Designing a minibinder against a NifU C-terminal domain protein

The starting design is an 83-residue helical minibinder, and its target is the NIF system FeS cluster assembly NifU C-terminal domain-containing protein from Pseudonocardiaceae. All structures and binding effects here are computed, and none has been measured.

Target sequence: MTPAAGARLGTLLATLLAGEHRRPAEELVRQLTDLYGDGLTRVVAALREHAPDLLDAIAADDVVTDLLVLHDLHPFGVAERVRLALERVGGDAGYLGLDGGVARVWLGGGCSGVPQSVVEAAVRDAAPEVTGVEFVTAFYQIGVGPPAGRAS

Starting binder sequence: DEEEEKIYRELLEKLKERAKALENYPVDTGKSFFYLYILIRNGDYVEEIVKNNKLDEEQREELEKLAEAFYSAADLFAAKLLQ

The predicted pose of the binder on its target:
Amino acid sequence: MTPAAGARLGTLLATLLAGEHRRPAEELVRQLTDLYGDGLTRVVAALREHAPDLLDAIAADDVVTDLLVLHDLHPFGVAERVRLALERVGGDAGYLGLDGGVARVWLGGGCSGVPQSVVEAAVRDAAPEVTGVEFVTAFYQIGVGPPAGRAS
Amino acid sequence: DEEEEKIYRELLEKLKERAKALENYPVDTGKSFFYLYILIRNGDYVEEIVKNNKLDEEQREELEKLAEAFYSAADLFAAKLLQ
């Protein structure tokens, strides 16, 4: 779902939630998303069986990520998606975990020239279920970089 | 059952934290459908727990309040989106 389409659908849904037809509108949205989610489930299952590298490549697209996460079909969890996004941004950054919907991100000194807003956008595009990003400085950690094996 | 009560309390606290975090979420028009939908479906998930499980009166009241918290957060987000 593109950002423009997401904005239009969000506005339409918000309008319907405020109106007299809230219940049938909600039900229509639930039924449509469940129908397409069932179809998407079958597509993901086939790709996982016959072409898992293609599934991984398709799932990397920001629009496809939103659709897969919405239906709980993404091949990667939040931690993997965030780590991959931080690698793409470059610099010395690591994922520390998820606490109450907020992703904690460590930024080393090597992330000079990359604004925190750019890092936050990349994380939120890769993990739309994340509601905020908290940056932790290296001075408050034992060692450099994220703890090994940390999961969200 | 003590183990069931522990699992219930852990689940309840995680969902309360999620509802609170999403309630204060900054409005992002590009992802507004995603967030509205997620809030509504978390409410639905809580209602399914109430419907499909044997709960005492206190547990039922707690989950019903939590479902209302998710739906109220959706209403608040929608209101902010519309101004």

The binder's second helix supplies most of the interface, laying Phe33, Phe34, Leu36, Tyr37 and Ile40 against a largely nonpolar target surface that includes Leu13, Leu17, Val29 and Leu70. Its third helix rests on target Gly10 and Ala14, with salt bridges around the edges. Each step makes substitutions in the reference, the best binder so far.

Step 1. What happens if we change glycine 30 to tyrosine, serine 32 to aspartate, leucine 36 to lysine and leucine 81 to asparagine? Gly30 grazes the target's first helix, Ser32 hydrogen-bonds to target Gly6's backbone, and both leucines touch target Gly10. Prediction: Affinity is expected to fall sharply, and no reliable complex emerges. Bulk and charge probably suit this close-fitting surface poorly, though no single substitution can be blamed.

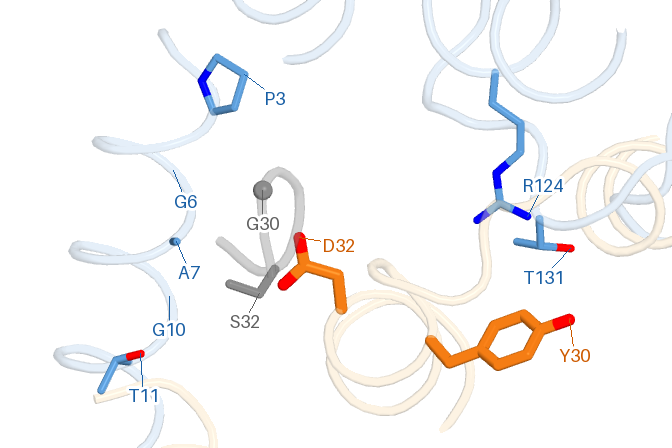
Glycine 30 to tyrosine and serine 32 to aspartate, overlaid on the earlier pose near target Gly6 and Ala7, with old side chains gray, new ones orange and target residues blue. These views use one predicted model apiece and draw its polar contacts as dashes; some don't hold up in repeat predictions, and the text doesn't count them.

Step 2. What about tyrosine 35 to phenylalanine with leucine 82 to proline? Tyr35 hydrogen-bonds to the backbone of target Pro128, and Leu82 contacts target Ala14. Prediction: The pair is computed to be unfavorable, leaving the placement uncertain. Phenylalanine lacks the bonding hydroxyl and proline can distort a helix, so either could be responsible.

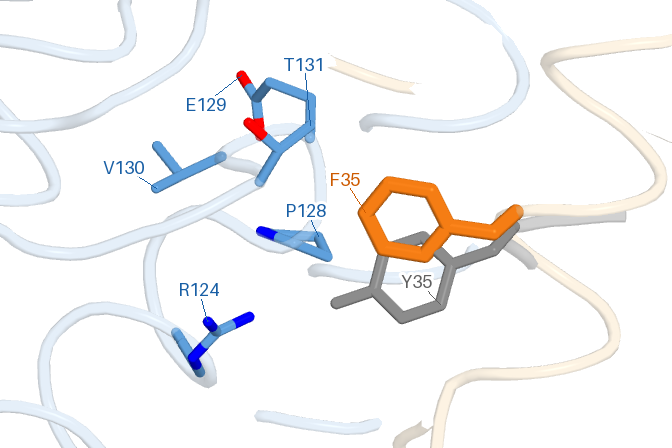
Tyrosine 35 to phenylalanine, near target Pro128 and Glu129.

Step 3. How does the binder respond to glycine 30 to alanine and serine 32 to alanine? Both sit by target Gly6, where the serine makes its hydrogen bond. Prediction: Binding is predicted to be greatly impaired, with no dependable docking. There may be no room for a methyl at position 30, or the serine hydroxyl may matter here.

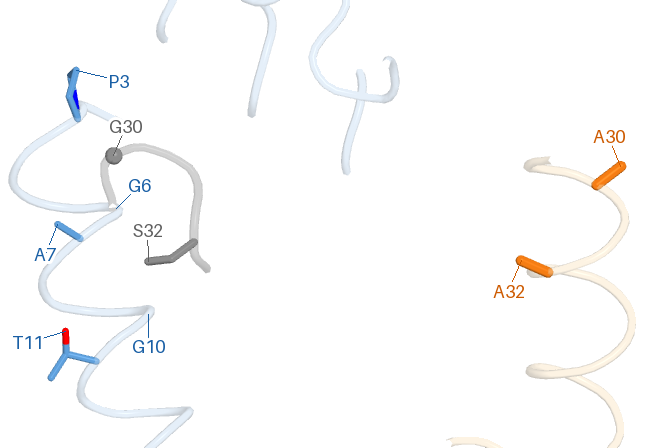
Glycine 30 to alanine and serine 32 to alanine, overlaid on the earlier pose near target Gly6 and Ala7.

Step 4. What follows from alanine 21 to lysine and tyrosine 37 to tryptophan? Ala21 skims target Gly100 and Thr131, while Tyr37 touches target Val29 and Leu70 and hydrogen-bonds to Thr33. Prediction: Computed affinity is essentially unchanged, and the reference stays. Lys21 reaches target Gly100 and Trp37 reproduces the tyrosine's contacts, so the larger ring seems to add little.

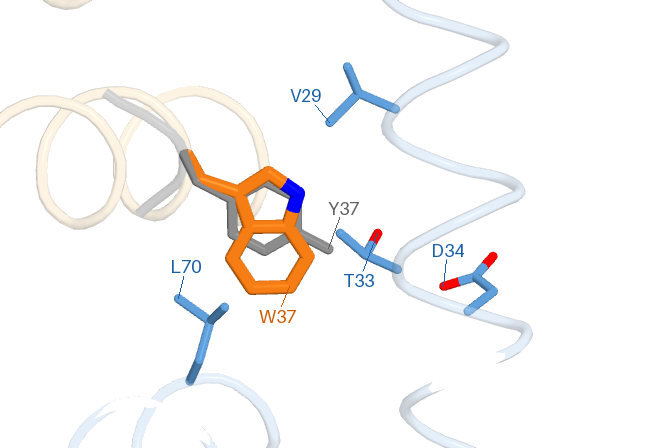
Tyrosine 37 to tryptophan, beside target Val29, Thr33 and Leu70.

Step 5. And if we change tyrosine 37 to valine, at that same site among target Val29, Thr33 and Leu70? Prediction: The variant outperforms in silico and becomes the reference. Val37 keeps target Val29 and Leu70 but gives up Thr33, and binder Phe33 gains target Gly6. The ring and its hydrogen bond appear dispensable, and a compact nonpolar group may let the helix settle better.

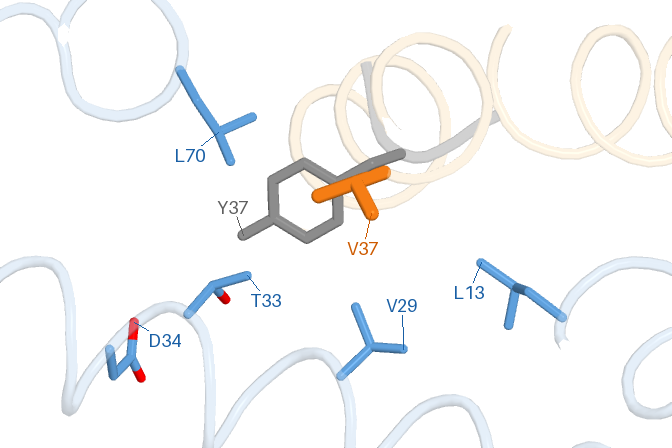
Tyrosine 37 to valine, near target Val29, Thr33 and Leu70.

Step 6. What does phenylalanine 34 to glutamine do? The ring lies against target Asp66, Leu70 and Pro128. Prediction: This substitution is expected to reduce affinity. Gln34 only brushes target Met1, Asp66 and Leu70, suggesting that a flexible amide cannot replace the ring's broad nonpolar face.

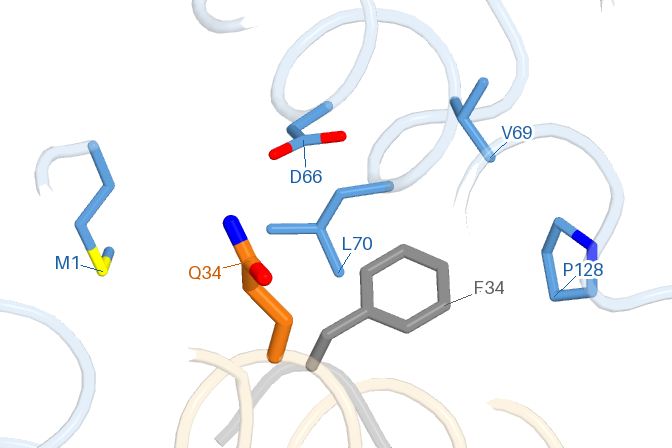
Phenylalanine 34 to glutamine, near target Asp66, Leu70 and Pro128.

Step 7. Suppose we combine alanine 21 to serine, leucine 22 to glutamate, tyrosine 25 to leucine and aspartate 28 to glutamate? Ala21 and Leu22 graze target Thr131, while Tyr25 hydrogen-bonds to target Arg124 and Asp28 forms a salt bridge with it. Prediction: The set underperforms badly in silico, without a trustworthy binding position. Disturbing both partners of target Arg124 is one possible cause.

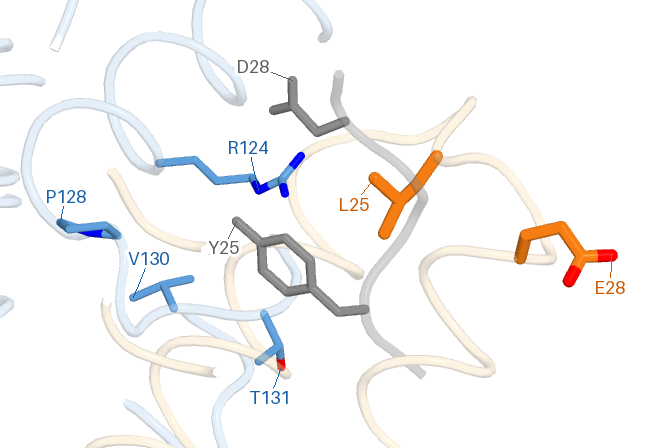
Tyrosine 25 to leucine and aspartate 28 to glutamate, overlaid on the earlier pose near target Arg124 and Thr131.

Step 8. Where do glutamate 17 to asparagine, alanine 21 to glycine, tyrosine 25 to arginine and threonine 29 to proline lead? Glu17 has no lasting contact, Ala21 skims target Thr131, Tyr25 engages target Arg124, and Thr29 makes a backbone hydrogen bond with target Ala7. Prediction: Together they are expected to enhance affinity, and all are carried forward. Asn17 meets target Thr131, Pro29 preserves the backbone bond, and Arg25 pairs with target Asp125 despite the nearby positive Arg124. Binder Tyr35 also bonds to Asp125, while Ser32 loses its bond to target Gly6. Engaging Asp125 plausibly helps, but the credit belongs to the set.

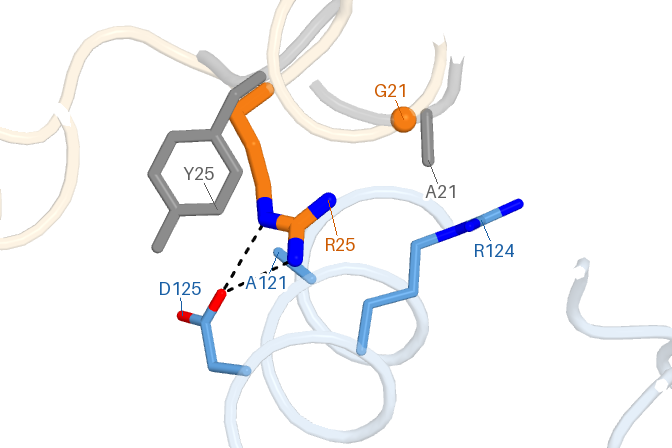
Tyrosine 25 to arginine and alanine 21 to glycine, with the binders superimposed near target Ala121, Arg124 and Asp125.

Step 9. How does leucine 81 to phenylalanine fare? The leucine rests on target Gly10. Prediction: Predicted affinity decreases steeply. Phe81 touches target Thr11 and Ala14 as well as Gly10, so the contacts alone do not explain the loss. Perhaps the rigid ring fits awkwardly between the helices.

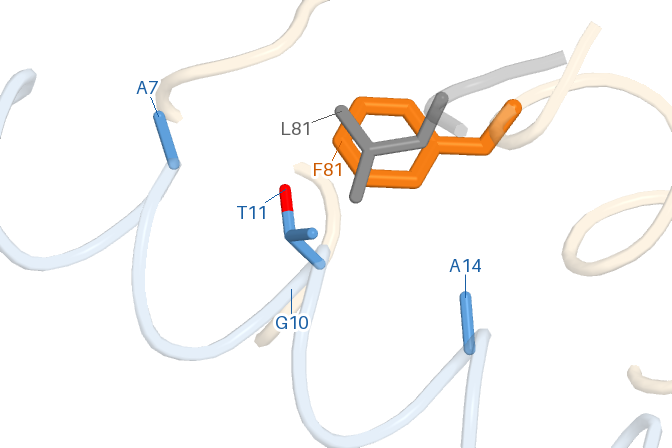
Leucine 81 to phenylalanine, by target Gly10, Thr11 and Ala14.

Step 10. What of arginine 18 to histidine, valine 37 to glutamate, leucine 81 to phenylalanine and leucine 82 to isoleucine? Arg18 brushes target Pro128 and Glu129, and the others touch target Val29, Gly10 and Ala14, respectively. Prediction: The combination is computed to be highly unfavorable, and the binder cannot be placed reliably. Phe81 was already costly alone, and a charge in the nonpolar site at 37 may add to that.

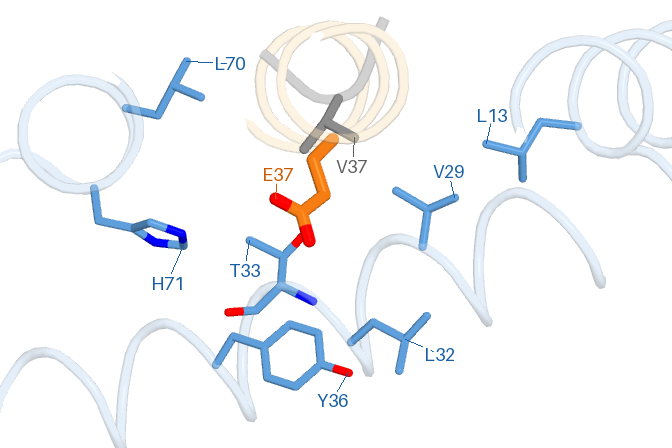
Valine 37 to glutamate, near target Leu13, Val29 and Leu70.

Step 11. What results from arginine 18 to tyrosine, arginine 25 to histidine, leucine 36 to valine and isoleucine 40 to valine? Arg18 lies near target Pro128, Arg25 pairs with target Asp125, Leu36 contacts target Leu13 and Ala14, and Ile40 meets target Leu17. Prediction: These are predicted to impair binding severely, with no convincing complex. Histidine probably forfeits the salt bridge, and the shorter valines may leave gaps.

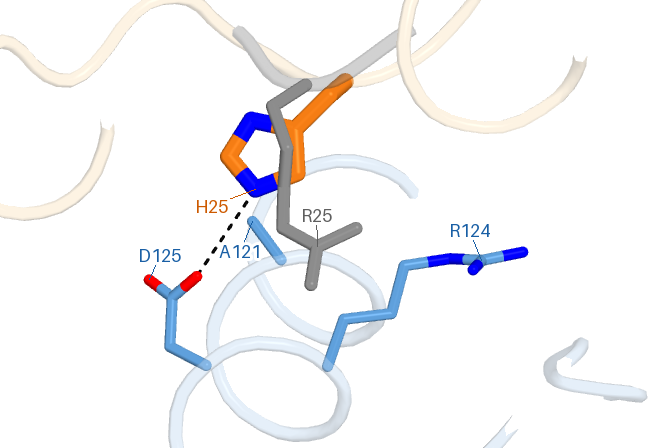
Arginine 25 to histidine, near target Arg124 and Asp125.

Step 12. What if we make valine 37 to phenylalanine, arginine 41 to histidine, alanine 78 to valine and leucine 82 to serine? Val37 touches target Val29, Arg41 bonds to target Arg30, Thr33 and Asp34, and Ala78 and Leu82 flank target Ala14. Prediction: Predicted affinity drops markedly, and the pose is unresolved. Since position 37 has accommodated rings before, losing Arg41's bonds or disturbing the fit around target Ala14 seems the likelier cause.

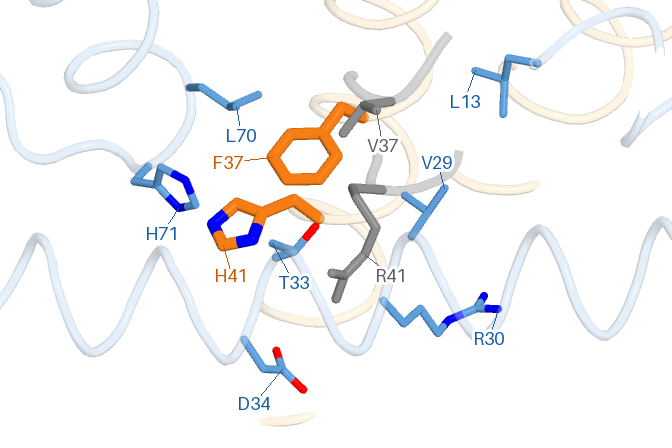
Valine 37 to phenylalanine and arginine 41 to histidine, near target Val29, Thr33 and Asp34.

Step 13. What comes of isoleucine 40 to leucine with aspartate 44 to phenylalanine? Ile40 contacts target Leu17, and Asp44 forms a salt bridge with target Arg30. Prediction: The pair is predicted to improve binding and enters the reference. Both new side chains reach target Val29 while staying against their former partners, and binder Arg18 gains a salt bridge with target Asp72. Wider nonpolar coverage may outweigh the charge pair given up at 44.

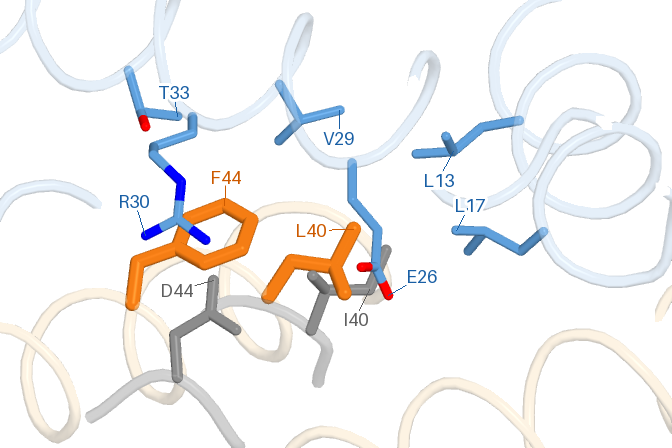
Isoleucine 40 to leucine and aspartate 44 to phenylalanine, by target Leu17, Val29 and Arg30.

Step 14. What is the effect of leucine 82 to phenylalanine? This leucine sits against target Ala14. Prediction: The variant underperforms in silico. Phe82 still touches Ala14, but binder Leu81 loses target Gly10, hinting that the ring nudges the third helix out of position.

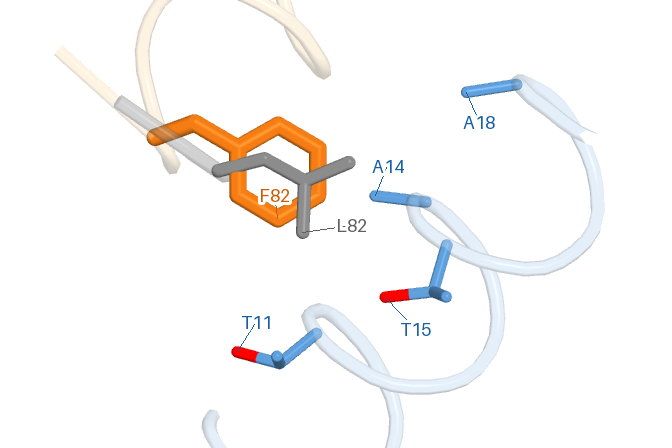
Leucine 82 to phenylalanine, near target Thr11 and Ala14.

Step 15. How about arginine 18 to tyrosine by itself? Arg18 now pairs with target Asp72 and leans on Pro128. Prediction: Binding is expected to weaken. Tyr18 contacts target Pro128 and Glu129, but the added surface apparently fails to repay the lost salt bridge.

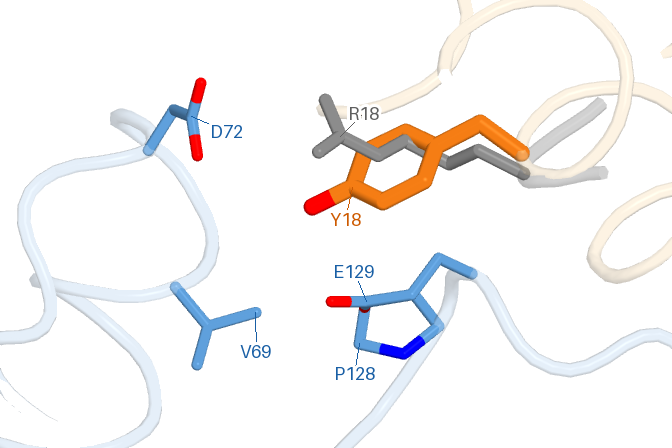
Arginine 18 to tyrosine, near target Asp72, Pro128 and Glu129.

Step 16. What does lysine 31 to arginine bring? Lys31 bridges target Asp66 and Asp125. Prediction: Predicted affinity increases, and Arg31 joins the reference. The partners are unchanged, so the contacts give no direct explanation, though arginine's broad charged group may span the aspartates more easily.

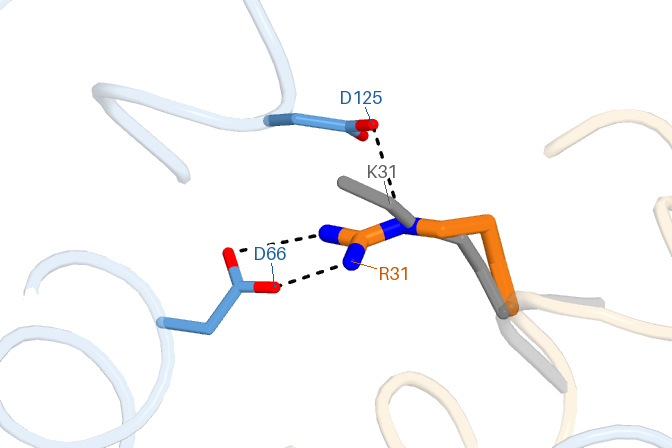
Lysine 31 to arginine, with target Asp66 and Asp125.

Step 17. What happens with glutamate 5 to aspartate and arginine 41 to lysine? Glu5 has no persistent target contact, while Arg41 touches target Thr33 and hydrogen-bonds to the backbone of His71. Prediction: The variant performs about equally in silico and is not kept. Asp5 remains unengaged, and Lys41 trades target His71 for a salt bridge with Asp72, seemingly an even exchange.

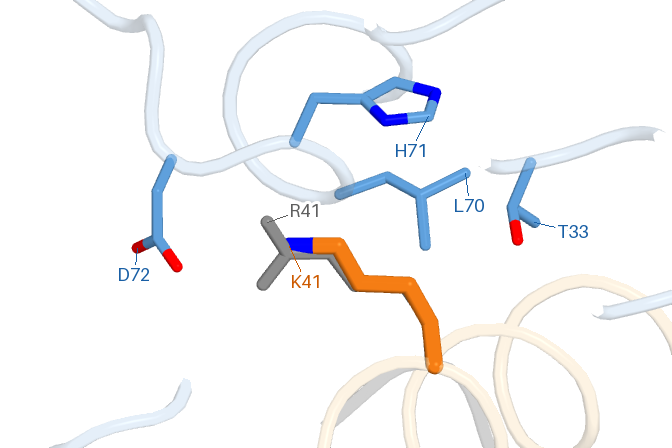
Arginine 41 to lysine, near target Thr33, His71 and Asp72.

Step 18. What about glutamate 23 to tyrosine, phenylalanine 44 to tyrosine, glutamate 47 to tryptophan and leucine 82 to phenylalanine? Glu23 grazes target Arg124, Phe44 covers target Val29 and Arg30, Glu47 pairs with that arginine, and Leu82 meets target Ala14. Prediction: The group is computed to be unfavorable. Tyr23 and Trp47 find no steady partner, Tyr44 hydrogen-bonds to target Arg30 but leaves Val29, and Phe82 adds target Thr15. The lost salt bridge may contribute, as may Phe82, which underperformed alone.

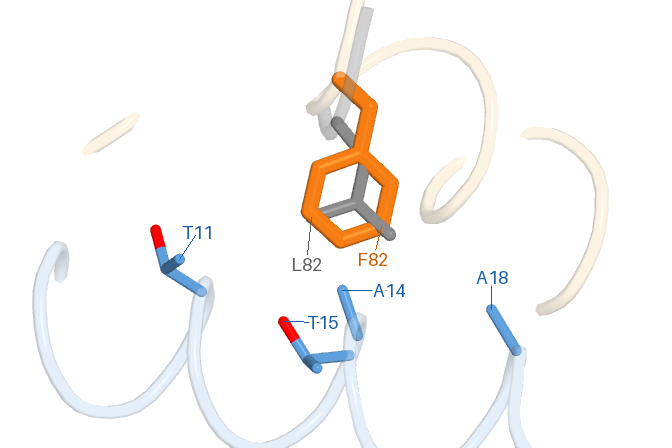
Leucine 82 to phenylalanine, near target Ala14 and Thr15.

The best design overall comes from step 16 and carries the substitutions of steps 5, 8, 13 and 16. Its interface is modelled with confidence, and it far outperforms the starting design in silico.

Final binder sequence: DEEEEKIYRELLEKLKNRAKGLENRPVDPGRSFFYLVILLRNGFYVEEIVKNNKLDEEQREELEKLAEAFYSAADLFAAKLLQ

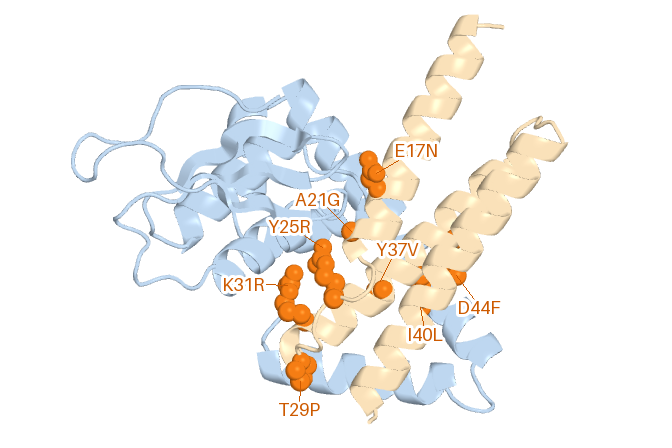
The final complex, with the target pale blue, the binder pale orange and side chains that differ from the start as orange spheres.

What, then, does this target want? The predictions favor a nonpolar face on the binder's second helix: Phe33 and Leu36 against the target's first helix, an aromatic Phe34 and a compact Val37 at target Leu70, and the Leu40 and Phe44 pair over target Val29. Around that face they favor complementary charges, with Arg31 between target Asp66 and Asp125 and Arg18 at target Asp72. Binder Arg25 and Tyr35 also engage Asp125, and Glu47 meets target Arg30, though their separate contributions are untested. At position 41, arginine and lysine appear comparable.

The predictions argue against phenylalanine in place of binder Leu81 or Leu82, glutamine at 34 and tyrosine at 18. More tentatively, since these changes came in groups, they favor leaving Gly30 and Ser32 alone and keeping charge out of positions 36 and 37.